Designing an antibody against the GH13 domain protein, one mutant at a time

The target was a glycoside hydrolase family 13 domain protein from Verrucomicrobiota, and the sequence used may be only one domain of it. The chosen site posed a mixed problem. Greasy and aromatic side chains lay close to several acids, a lysine and a number of uncharged polar groups. A binder therefore had to bury hydrophobic surface while also answering charge. The binder was an antibody Fv, with a heavy chain (HC) and a light chain (LC).

Target sequence: MAKQTEIPKKQAFRFTDPSAQSVQLVGDFTEWQKQAIPMHKGTGGVWTASVDLKPGMHHYLFIVDGEWCDDPECTLRVPNAYGGQNMVRKVV

Starting antibody, HC then LC: VH: EVKLVESGPELKKPGETVKISCKASGFSFTDTLLNWVKQAPGKGLKWMGWINLNRRRPTYADDFKGRFAFSLETSASTAYLQINNLKNEDTATYFCARGYGVEMVAEYWGQGTTLTVSS VL: DIVMTQAPATLSVTPGDRVSLSCRASQSVSKDLYWYQQKSHESPRLLLKYADELESGIPSRFSGSGSGSDFTLTINSVEPEDVGMYYCQNGFFRRGTFGGGTKLEIK

The two are predicted to dock like this:
Amino acid sequence: MAKQTEIPKKQAFRFTDPSAQSVQLVGDFTEWQKQAIPMHKGTGGVWTASVDLKPGMHHYLFIVDGEWCDDPECTLRVPNAYGGQNMVRKVV
Amino acid sequence: EVKLVESGPELKKPGETVKISCKASGFSFTDTLLNWVKQAPGKGLKWMGWINLNRRRPTYADDFKGRFAFSLETSASTAYLQINNLKNEDTATYFCARGYGVEMVAEYWGQGTTLTVSS
Amino acid sequence: DIVMTQAPATLSVTPGDRVSLSCRASQSVSKDLYWYQQKSHESPRLLLKYADELESGIPSRFSGSGSGSDFTLTINSVEPEDVGMYYCQNGFFRRGTFGGGTKLEIK
């Protein structure tokens, strides 16, 4: 059987905040802040970004106007070393 | 050009209050944090916390919760550090510092404000 | 809080020496580690961000390495103007703790 685990798949992320002036996606796949991905503000204050991710579990958060924030729409979460939680995106 | 200019030296007595200013020019307010850093004479740098310039929300390091307050006067592009009930141990140089964008890194530093607290 | 430990406390060198300064974090900070230089009576100056990215205008003799909890600042060939204090700072997860500093001096 052919091995398919290394093929990245496009993943959409969104965060709704009409009052925010910047939102960035950060995660293990961005080396957190080092390669943070700027999100684009759309209609209704819905911020979006698309990222190609390999199959597996990816930890992430948002940075909203400089402050680290949970994804309120993410239900899969794990404790982190700093007293909070990381969001988890499962890519299949 | 990005520039941070702090208020001049202060000489105070214990129990008094001081308010140090940091005037910013040449930068965007859209997604940045402004840090305050203490350096006692002959000592290293100690991070005091930051204020979010968009949200106007301060965050204090554990050792600086209490007598210390960060605030903004947005119309004047000025941040303030207020220290109440001054103690001799508050004698130090106080820096304001910021990065570009959302980064914690301090790319731009004020010249420092020297505070002397003595009887 | 994350503790940042720098070693050695003082480093006495001869111009032209290759030197390495150590910074250790008590918990992983990924690559969110910054290096600053502070010369006598001056404000700190940013040298490196994200452990290994050289800041614009900083001489190429400065370099950084490390990830997680162990980091190194290297000066490939020390010049007399490099005398001063060197600080590392954690930037991970809004915890801006500085290390205690390393003093670099010419013997």

Residues are numbered sequentially along each chain. On the target, Leu61, Ile63, Trp32, Trp68 and Tyr82 supplied the greasy surface, Asp17, Asp65, Glu31 and Glu67 the negative charge, and Lys34 a positive one. Every structure and outcome described here was computed, not measured: the effects are plausible model predictions that no experiment has checked.

The first mutant carried two substitutions in CDR-L3, LC Phe92Trp and LC Arg94Phe. The current lead was the starting antibody, which the model could not place with confidence, so the old contacts were unknown. The mutant underperformed in silico, and the lead stayed. It had no dependable placement either, so the contacts offered no explanation.

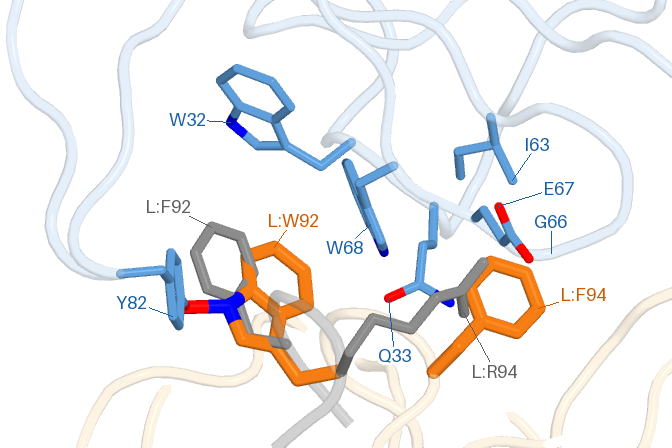
LC Phe92Trp and LC Arg94Phe near the target's Trp32, Trp68 and Tyr82, with old side chains in gray, new ones in orange and target residues in blue. Only one of the repeated predictions is pictured each time, with dashes for its possible hydrogen bonds; the discussion ignores those that don't recur across predictions.

The next mutant changed one residue in CDR-H1, HC Asp31Ser. What Asp31 touched was again unknown. The substitution was predicted to be helpful, and the mutant became the current lead. Ser31 made no steady contact of its own, but the antibody now had a usable predicted placement. Perhaps removing a negative charge eased the approach to an acidic stretch of the target.

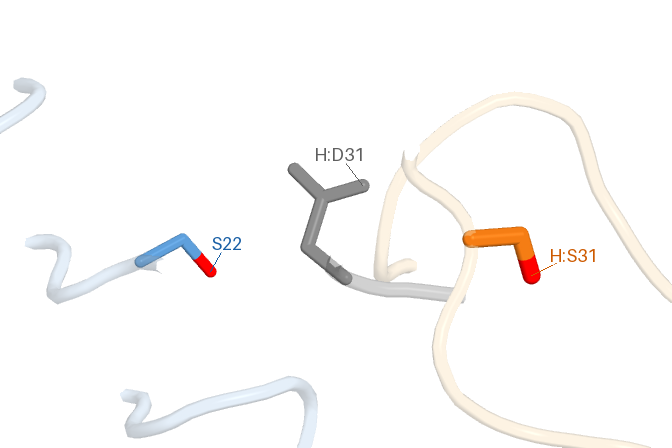
HC Asp31Ser close to the target's Ser22.

Four substitutions followed together: HC Thr32Ser, HC Arg55Val, LC Tyr34Arg and LC Gly91Leu. In the current lead, HC Arg55 in CDR-H2 formed salt bridges with the target's Asp17 and Asp65. HC Thr32 lightly touched Asp65, LC Tyr34 lightly touched Gln33, and the backbone of LC Gly91 hydrogen-bonded to Gln33. The mutant underperformed by a wide margin and was dropped. The predicted placement was lost, so there were no new contacts to read. Valine cannot replace arginine's charge, a likely contributor, though the four changes cannot be separated.

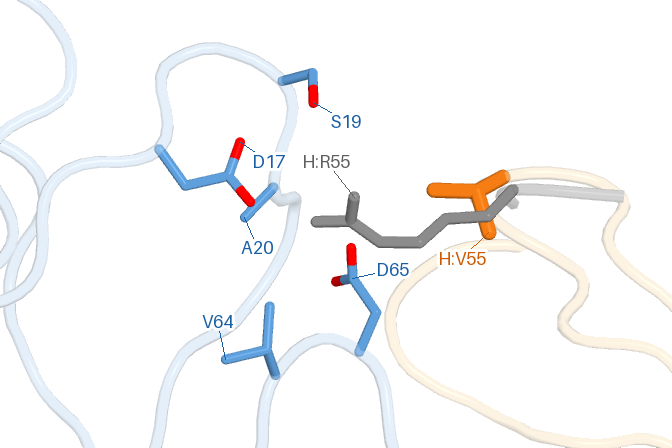
HC Arg55Val beside the target's Asp17, Ser19 and Asp65.

Another mutant combined HC Thr32Val with LC Ser28Pro, LC Phe92Leu and LC Phe93Leu. Thr32 grazed the target's Asp65, and the backbone of Ser28 hydrogen-bonded to Tyr82. Phe92 lay against Trp32, Trp68 and Tyr82, while Phe93 sat among Leu61, Trp68, Asn80 and Tyr82. Together the substitutions were predicted to be very harmful, and the lead was kept. No reliable placement remained. Leucine is greasy but not aromatic, which may suit this ring-lined surface less well.

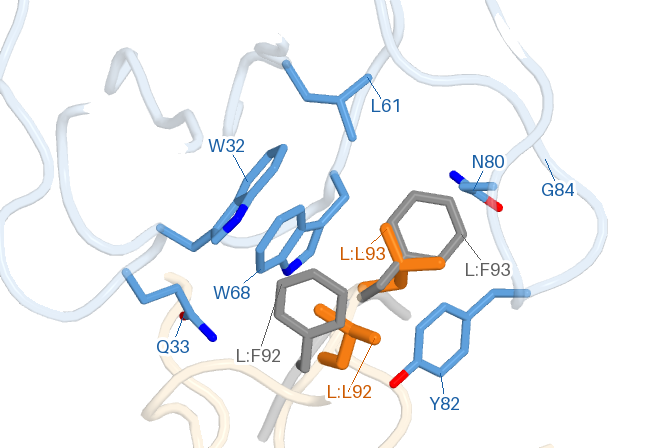
LC Phe92Leu and LC Phe93Leu laid onto the earlier pose, near the target's Trp32, Trp68 and Tyr82.

HC Val102Thr, in CDR-H3, was then tried alone. Val102 had only light contact with the target's Ser22, Gln24 and Gly66. The substitution was predicted to be harmful, and the lead did not change. Yet Thr102 hydrogen-bonded to Gln24 and rested against Asp65, which looks like an improvement. The contacts do not explain this result.

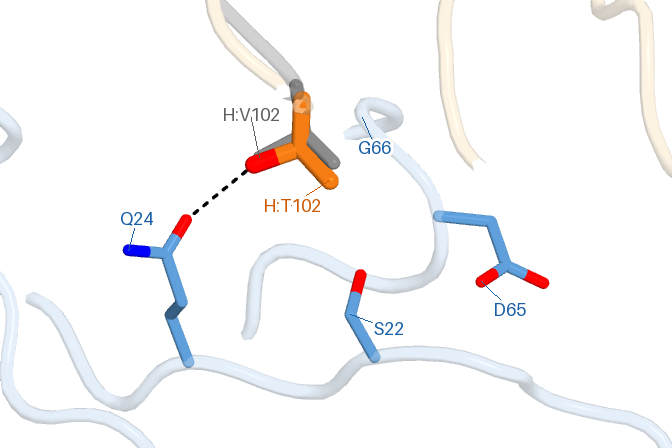
HC Val102Thr near the target's Ser22, Gln24 and Asp65.

The mutant after that joined HC Arg55Ser to LC Tyr50Gly, LC Phe92Val and LC Phe93Ile. Arg55 held its salt bridges to the target's Asp17 and Asp65. Tyr50, in CDR-L2, lay against Gln33 and Lys34, with its backbone hydrogen-bonded to Lys34. The two phenylalanines filled the aromatic patch as before. The mutant fell far behind in silico and was set aside, without a trustworthy placement. Every new side chain was smaller than the old one, so lost contact area is a reasonable suspect, but no single change can be blamed.

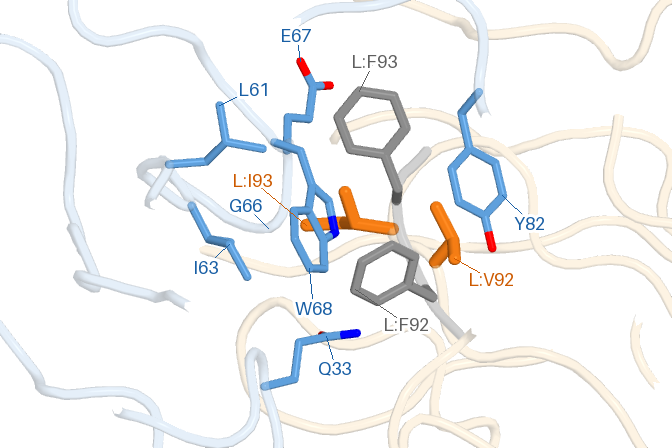
LC Phe92Val and LC Phe93Ile laid onto the earlier pose, by the target's Leu61, Trp68 and Tyr82.

Two light-chain substitutions came next, LC Tyr50Thr and LC Phe93Lys. Tyr50 still covered the target's Gln33 and Lys34, and Phe93 was still packed among Leu61, Trp68, Asn80 and Tyr82. The pair was predicted to be severely harmful, so the lead stood. The placement was lost again. Putting a charged lysine where a phenyl ring met greasy surface probably carried a cost, although Tyr50Thr may have shared in the damage.

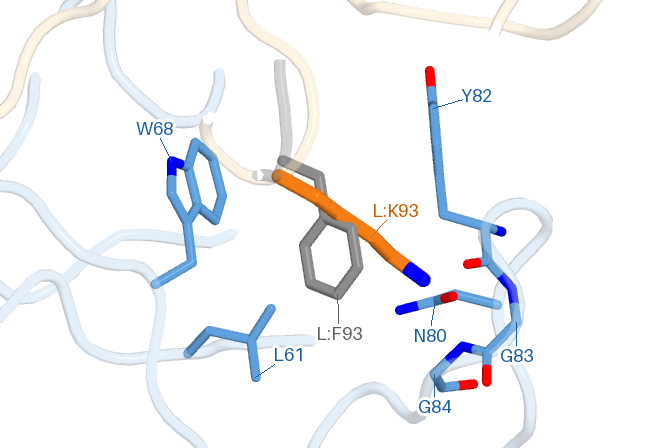
LC Phe93Lys laid onto the earlier pose, near the target's Leu61, Trp68 and Tyr82.

LC Ser30Gly was then paired with LC Phe93Tyr. Ser30, in CDR-L1, rested on the target's Trp32, and Phe93 held its usual place. This mutant underperformed in silico, though less drastically, and was not adopted. Tyr93 kept all of Phe93's packing and added a hydrogen bond to Asn80. Gly30 made no steady contact, and nearby LC Ser28 and LC Lys31 lost contacts with Tyr82, Glu31 and Lys34. HC Met104 and LC Val29 gained packing on Gly66 and Tyr82. The CDR-L1 losses may have outweighed the gains, but the two substitutions were not tested apart.

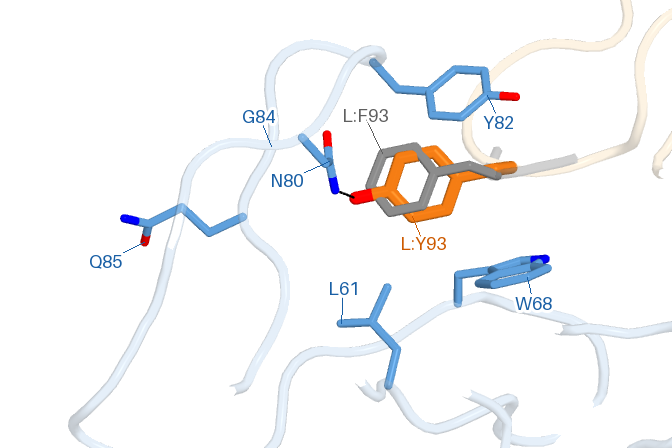
LC Phe93Tyr beside the target's Trp68, Asn80 and Tyr82.

The following mutant carried HC Arg57Met and LC Phe93Val. Arg57, in CDR-H2, formed a salt bridge with the target's Glu67, and Phe93 occupied the aromatic patch. The mutant did far worse in silico, leaving the lead in place. It had no confident placement. Methionine cannot pair with an acid and valine is much smaller than phenylalanine, so either change could have contributed.

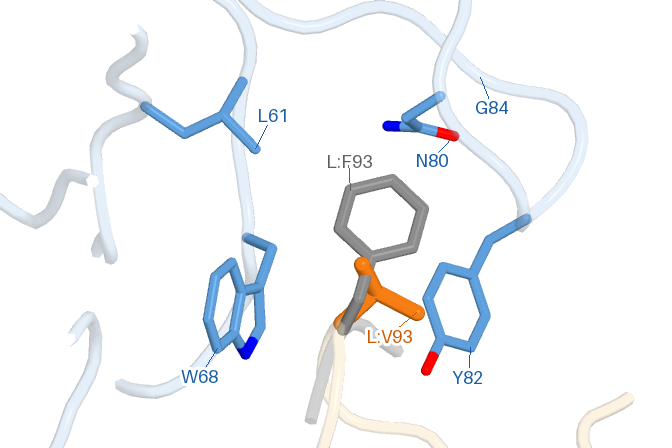
LC Phe93Val laid onto the earlier pose, near the target's Leu61, Trp68 and Tyr82.

HC Gly101Phe, in CDR-H3, was tested by itself. Gly101 had no steady contact with the target. The substitution was predicted to be harmless, with no real change, and it was not carried forward. Phe101 made no steady contact either, although HC Asn54 gained a hydrogen bond to the backbone of the target's Ser19. A ring that reaches nothing would be expected to matter little.

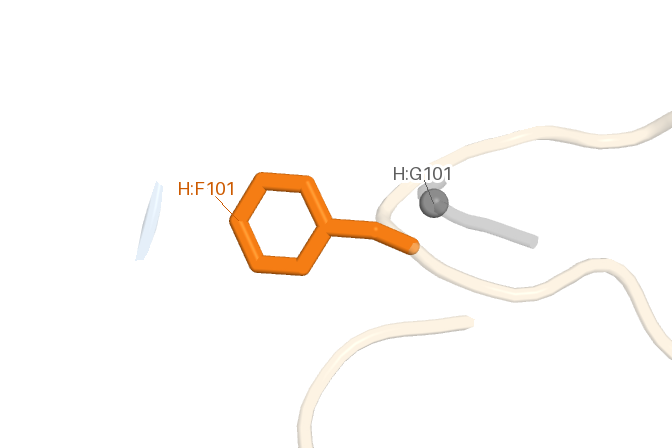
HC Gly101Phe, with no target residue close enough to be drawn.

The same HC Gly101Phe returned with HC Asn54Tyr, LC Gly91Asn and LC Arg94Gly. Asn54 hydrogen-bonded to and packed against the target's Gln21 and Asp65. The backbone of LC Gly91 bonded to Gln33, and LC Arg94 packed on Trp68 and hydrogen-bonded to its backbone. This mutant outperformed the current lead in silico and replaced it. Tyr54 kept the packing and bonded to the backbone of Ser19. The light chain lost ground: Asn91 and Gly94 made only slight contact, and LC Asp32 no longer packed on Gln33. Tyrosine's larger aromatic surface may have helped, but the combination hides each share.

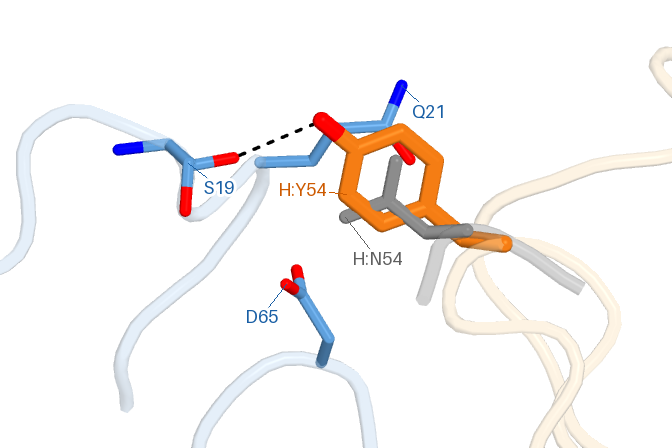
HC Asn54Tyr against the target's Ser19, Gln21 and Asp65.

From this new lead, HC Val102Thr was tried again, now with HC Glu103Asp. Val102 lightly touched the target's Gln24, and Glu103 touched nothing steadily. The pair was predicted to be helpful and was carried forward. Thr102 packed on Gln24, while Asp103 still made no steady contact. HC Tyr54 gained a hydrogen bond to Gln21, and HC Phe101 now reached Asp65 and Gly66. Val102Thr had looked harmful in the earlier lead, so its effect appears to depend on its surroundings or on its partner; the contacts do not settle which.

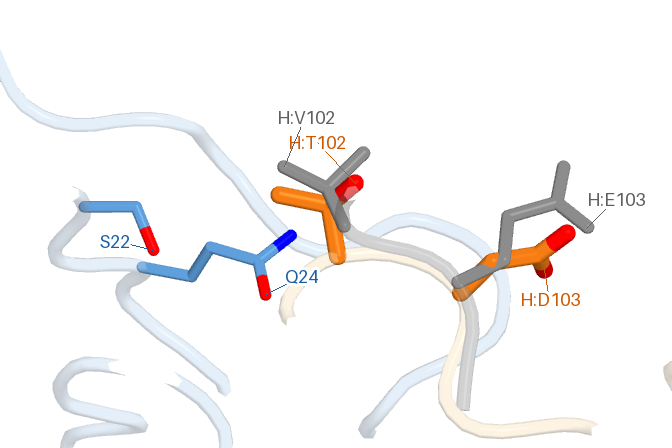
HC Val102Thr and HC Glu103Asp near the target's Ser22 and Gln24.

A single substitution, HC Thr102Lys, followed at that position. Thr102 was packing on the target's Gln24. The mutant underperformed in silico, and the lead remained. Lys102 only brushed Gln24, and LC Gln27 lost its packing on Tyr82. A long, charged side chain probably gains little beside an uncharged glutamine.

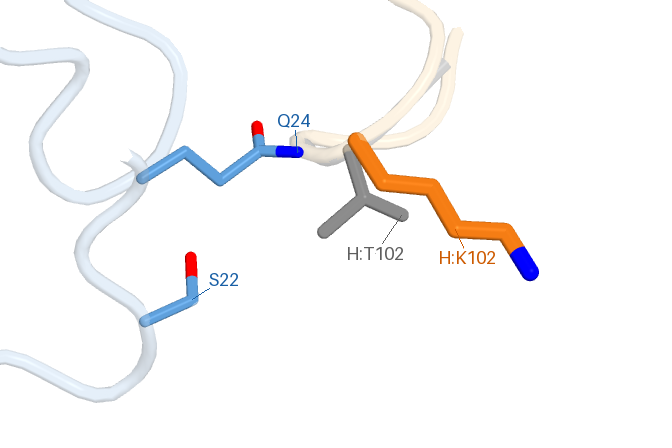
HC Thr102Lys near the target's Ser22 and Gln24.

HC Gly99Gln and HC Met104Phe were then introduced together in CDR-H3. Gly99 had no steady contact, and Met104 packed on the target's Gln33, Ile63 and Gly66. The mutant outperformed the current lead in silico and took its place. Phe104 packed on Gln33, Ala36 and Ile63, and HC Phe101 added contact with Gln21. Gln99 still touched nothing steadily, and LC Gln27 lost Tyr82. An aromatic ring against greasy Ile63 and Ala36 is a plausible source of the gain, though Gly99Gln was never tested alone.

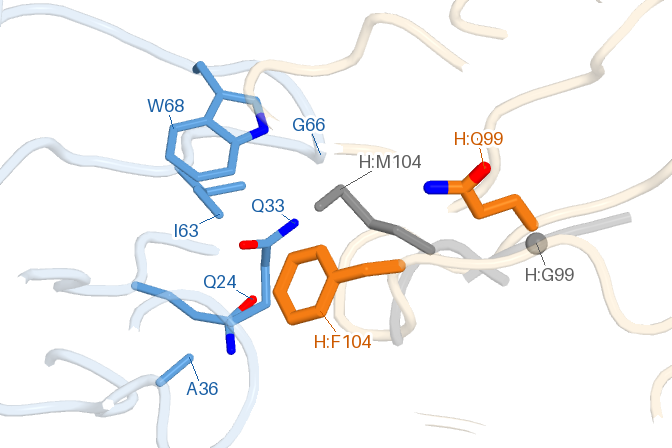
HC Met104Phe and HC Gly99Gln near the target's Gln33, Ala36 and Ile63.

Four scattered substitutions came next: HC Leu33Tyr, HC Arg57Thr, HC Val105Pro and LC Ser30Ala. Leu33 packed on the target's Gly66, Arg57 held its salt bridge to Glu67, Val105 had no steady contact, and Ser30 lightly touched Glu31 and Trp32. The set was predicted to be strongly harmful, and the lead was retained. The placement collapsed. Loss of Arg57's charge is one likely factor among several that cannot be told apart.

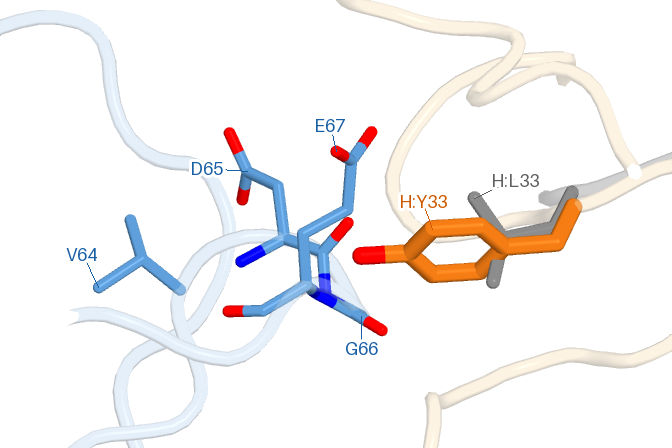
HC Leu33Tyr laid onto the earlier pose, near the target's Asp65, Gly66 and Glu67.

Another mutant brought HC Tyr54Leu, LC Lys31Tyr, LC Asn91Gln and LC Phe93Gln. Tyr54 packed on the target's Gln21 and Asp65 and hydrogen-bonded to Gln21 and the backbone of Ser19. Lys31 packed on Lys34 despite the like charge, Asn91 grazed Gln33 and Trp68, and Phe93 filled the aromatic patch. The mutant ranked far below the lead in silico and was rejected. Leu54 kept the packing but lost both hydrogen bonds. Tyr31 packed on Glu31 and Lys34, and Gln91 changed little. Gln93 bonded to Asn80 and Asn86 but no longer packed on Leu61 or Asn80. HC Thr30, Arg55 and Phe101 also lost contacts. Trading a greasy ring for a polar chain at LC 93 probably cost more than its new bonds returned.

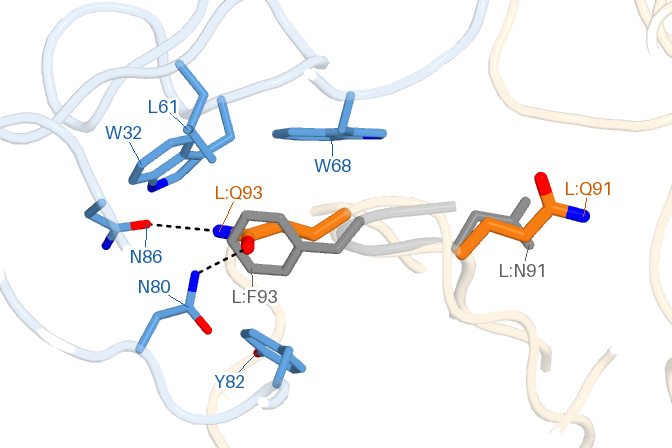
LC Phe93Gln and LC Asn91Gln near the target's Trp68, Asn80 and Asn86.

HC Arg55Gln was paired with HC Thr102Ser. Arg55 bridged the target's Asp17 and Asp65 and hydrogen-bonded to Ser19, while Thr102 packed on Gln24. The two substitutions were predicted to be highly harmful, and the lead was unchanged. Gln55 merely grazed Ser19, and Ser102 lightly touched Ser22 and Gln24. HC Thr30, Asn52 and Tyr54 lost contacts with Gln21, Asp65 and Ser19. Glutamine is polar but uncharged, so losing the salt bridges is the likeliest cause.

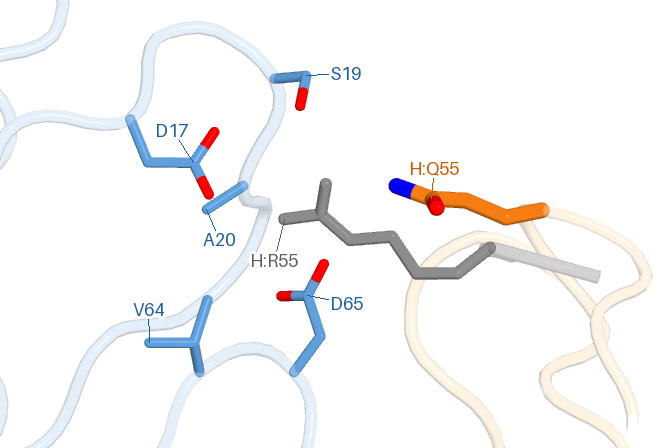
HC Arg55Gln near the target's Asp17, Ser19 and Asp65.

The best design overall was therefore the mutant that added HC Gly99Gln and HC Met104Phe. It was predicted to be far better than the starting antibody, with a confidently modelled interface.

Final antibody, HC then LC: VH: EVKLVESGPELKKPGETVKISCKASGFSFTSTLLNWVKQAPGKGLKWMGWINLYRRRPTYADDFKGRFAFSLETSASTAYLQINNLKNEDTATYFCARQYFTDFVAEYWGQGTTLTVSS VL: DIVMTQAPATLSVTPGDRVSLSCRASQSVSKDLYWYQQKSHESPRLLLKYADELESGIPSRFSGSGSGSDFTLTINSVEPEDVGMYYCQNNFFGRGTFGGGTKLEIK

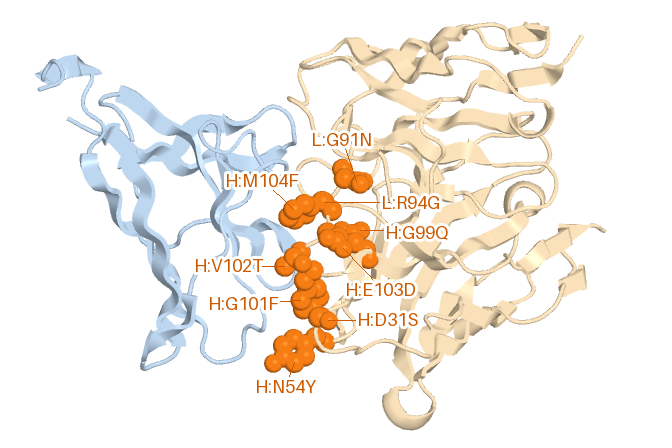
The whole final complex, with the target in pale blue, the binder in pale orange and the side chains that differ from the start as orange spheres.

For this target, the predictions favor a heavy chain that answers acid with positive charge. Arginine at HC 55 faced Asp17 and Asp65, and arginine at HC 57 faced Glu67. Every uncharged replacement tried at either position came with a large predicted loss, always alongside other changes. Serine rather than aspartate at HC 31 was favored on its own. Tyrosine at HC 54 suited the polar surface around Ser19, Gln21 and Asp65, and phenylalanine at HC 104 suited Ile63 and Ala36, though both arrived in combinations. At HC 102, a small threonine beside Gln24 was favored only in the later setting, and lysine was not.

On the light chain, the predictions favor aromatic rings at 92 and 93 against Trp32, Leu61, Trp68 and Tyr82. Smaller greasy, charged or amide replacements there accompanied large losses; even tyrosine at 93 and tryptophan at 92 came in mutants that fell behind. Tyrosine at LC 50 covered Gln33 and Lys34, and LC Asp52 and Glu53 paired with Lys34, so acids belong near that lysine. The main things to avoid are neutralizing the two arginines and shrinking the light chain's aromatic pair, with the caution that these losses were never isolated to one residue.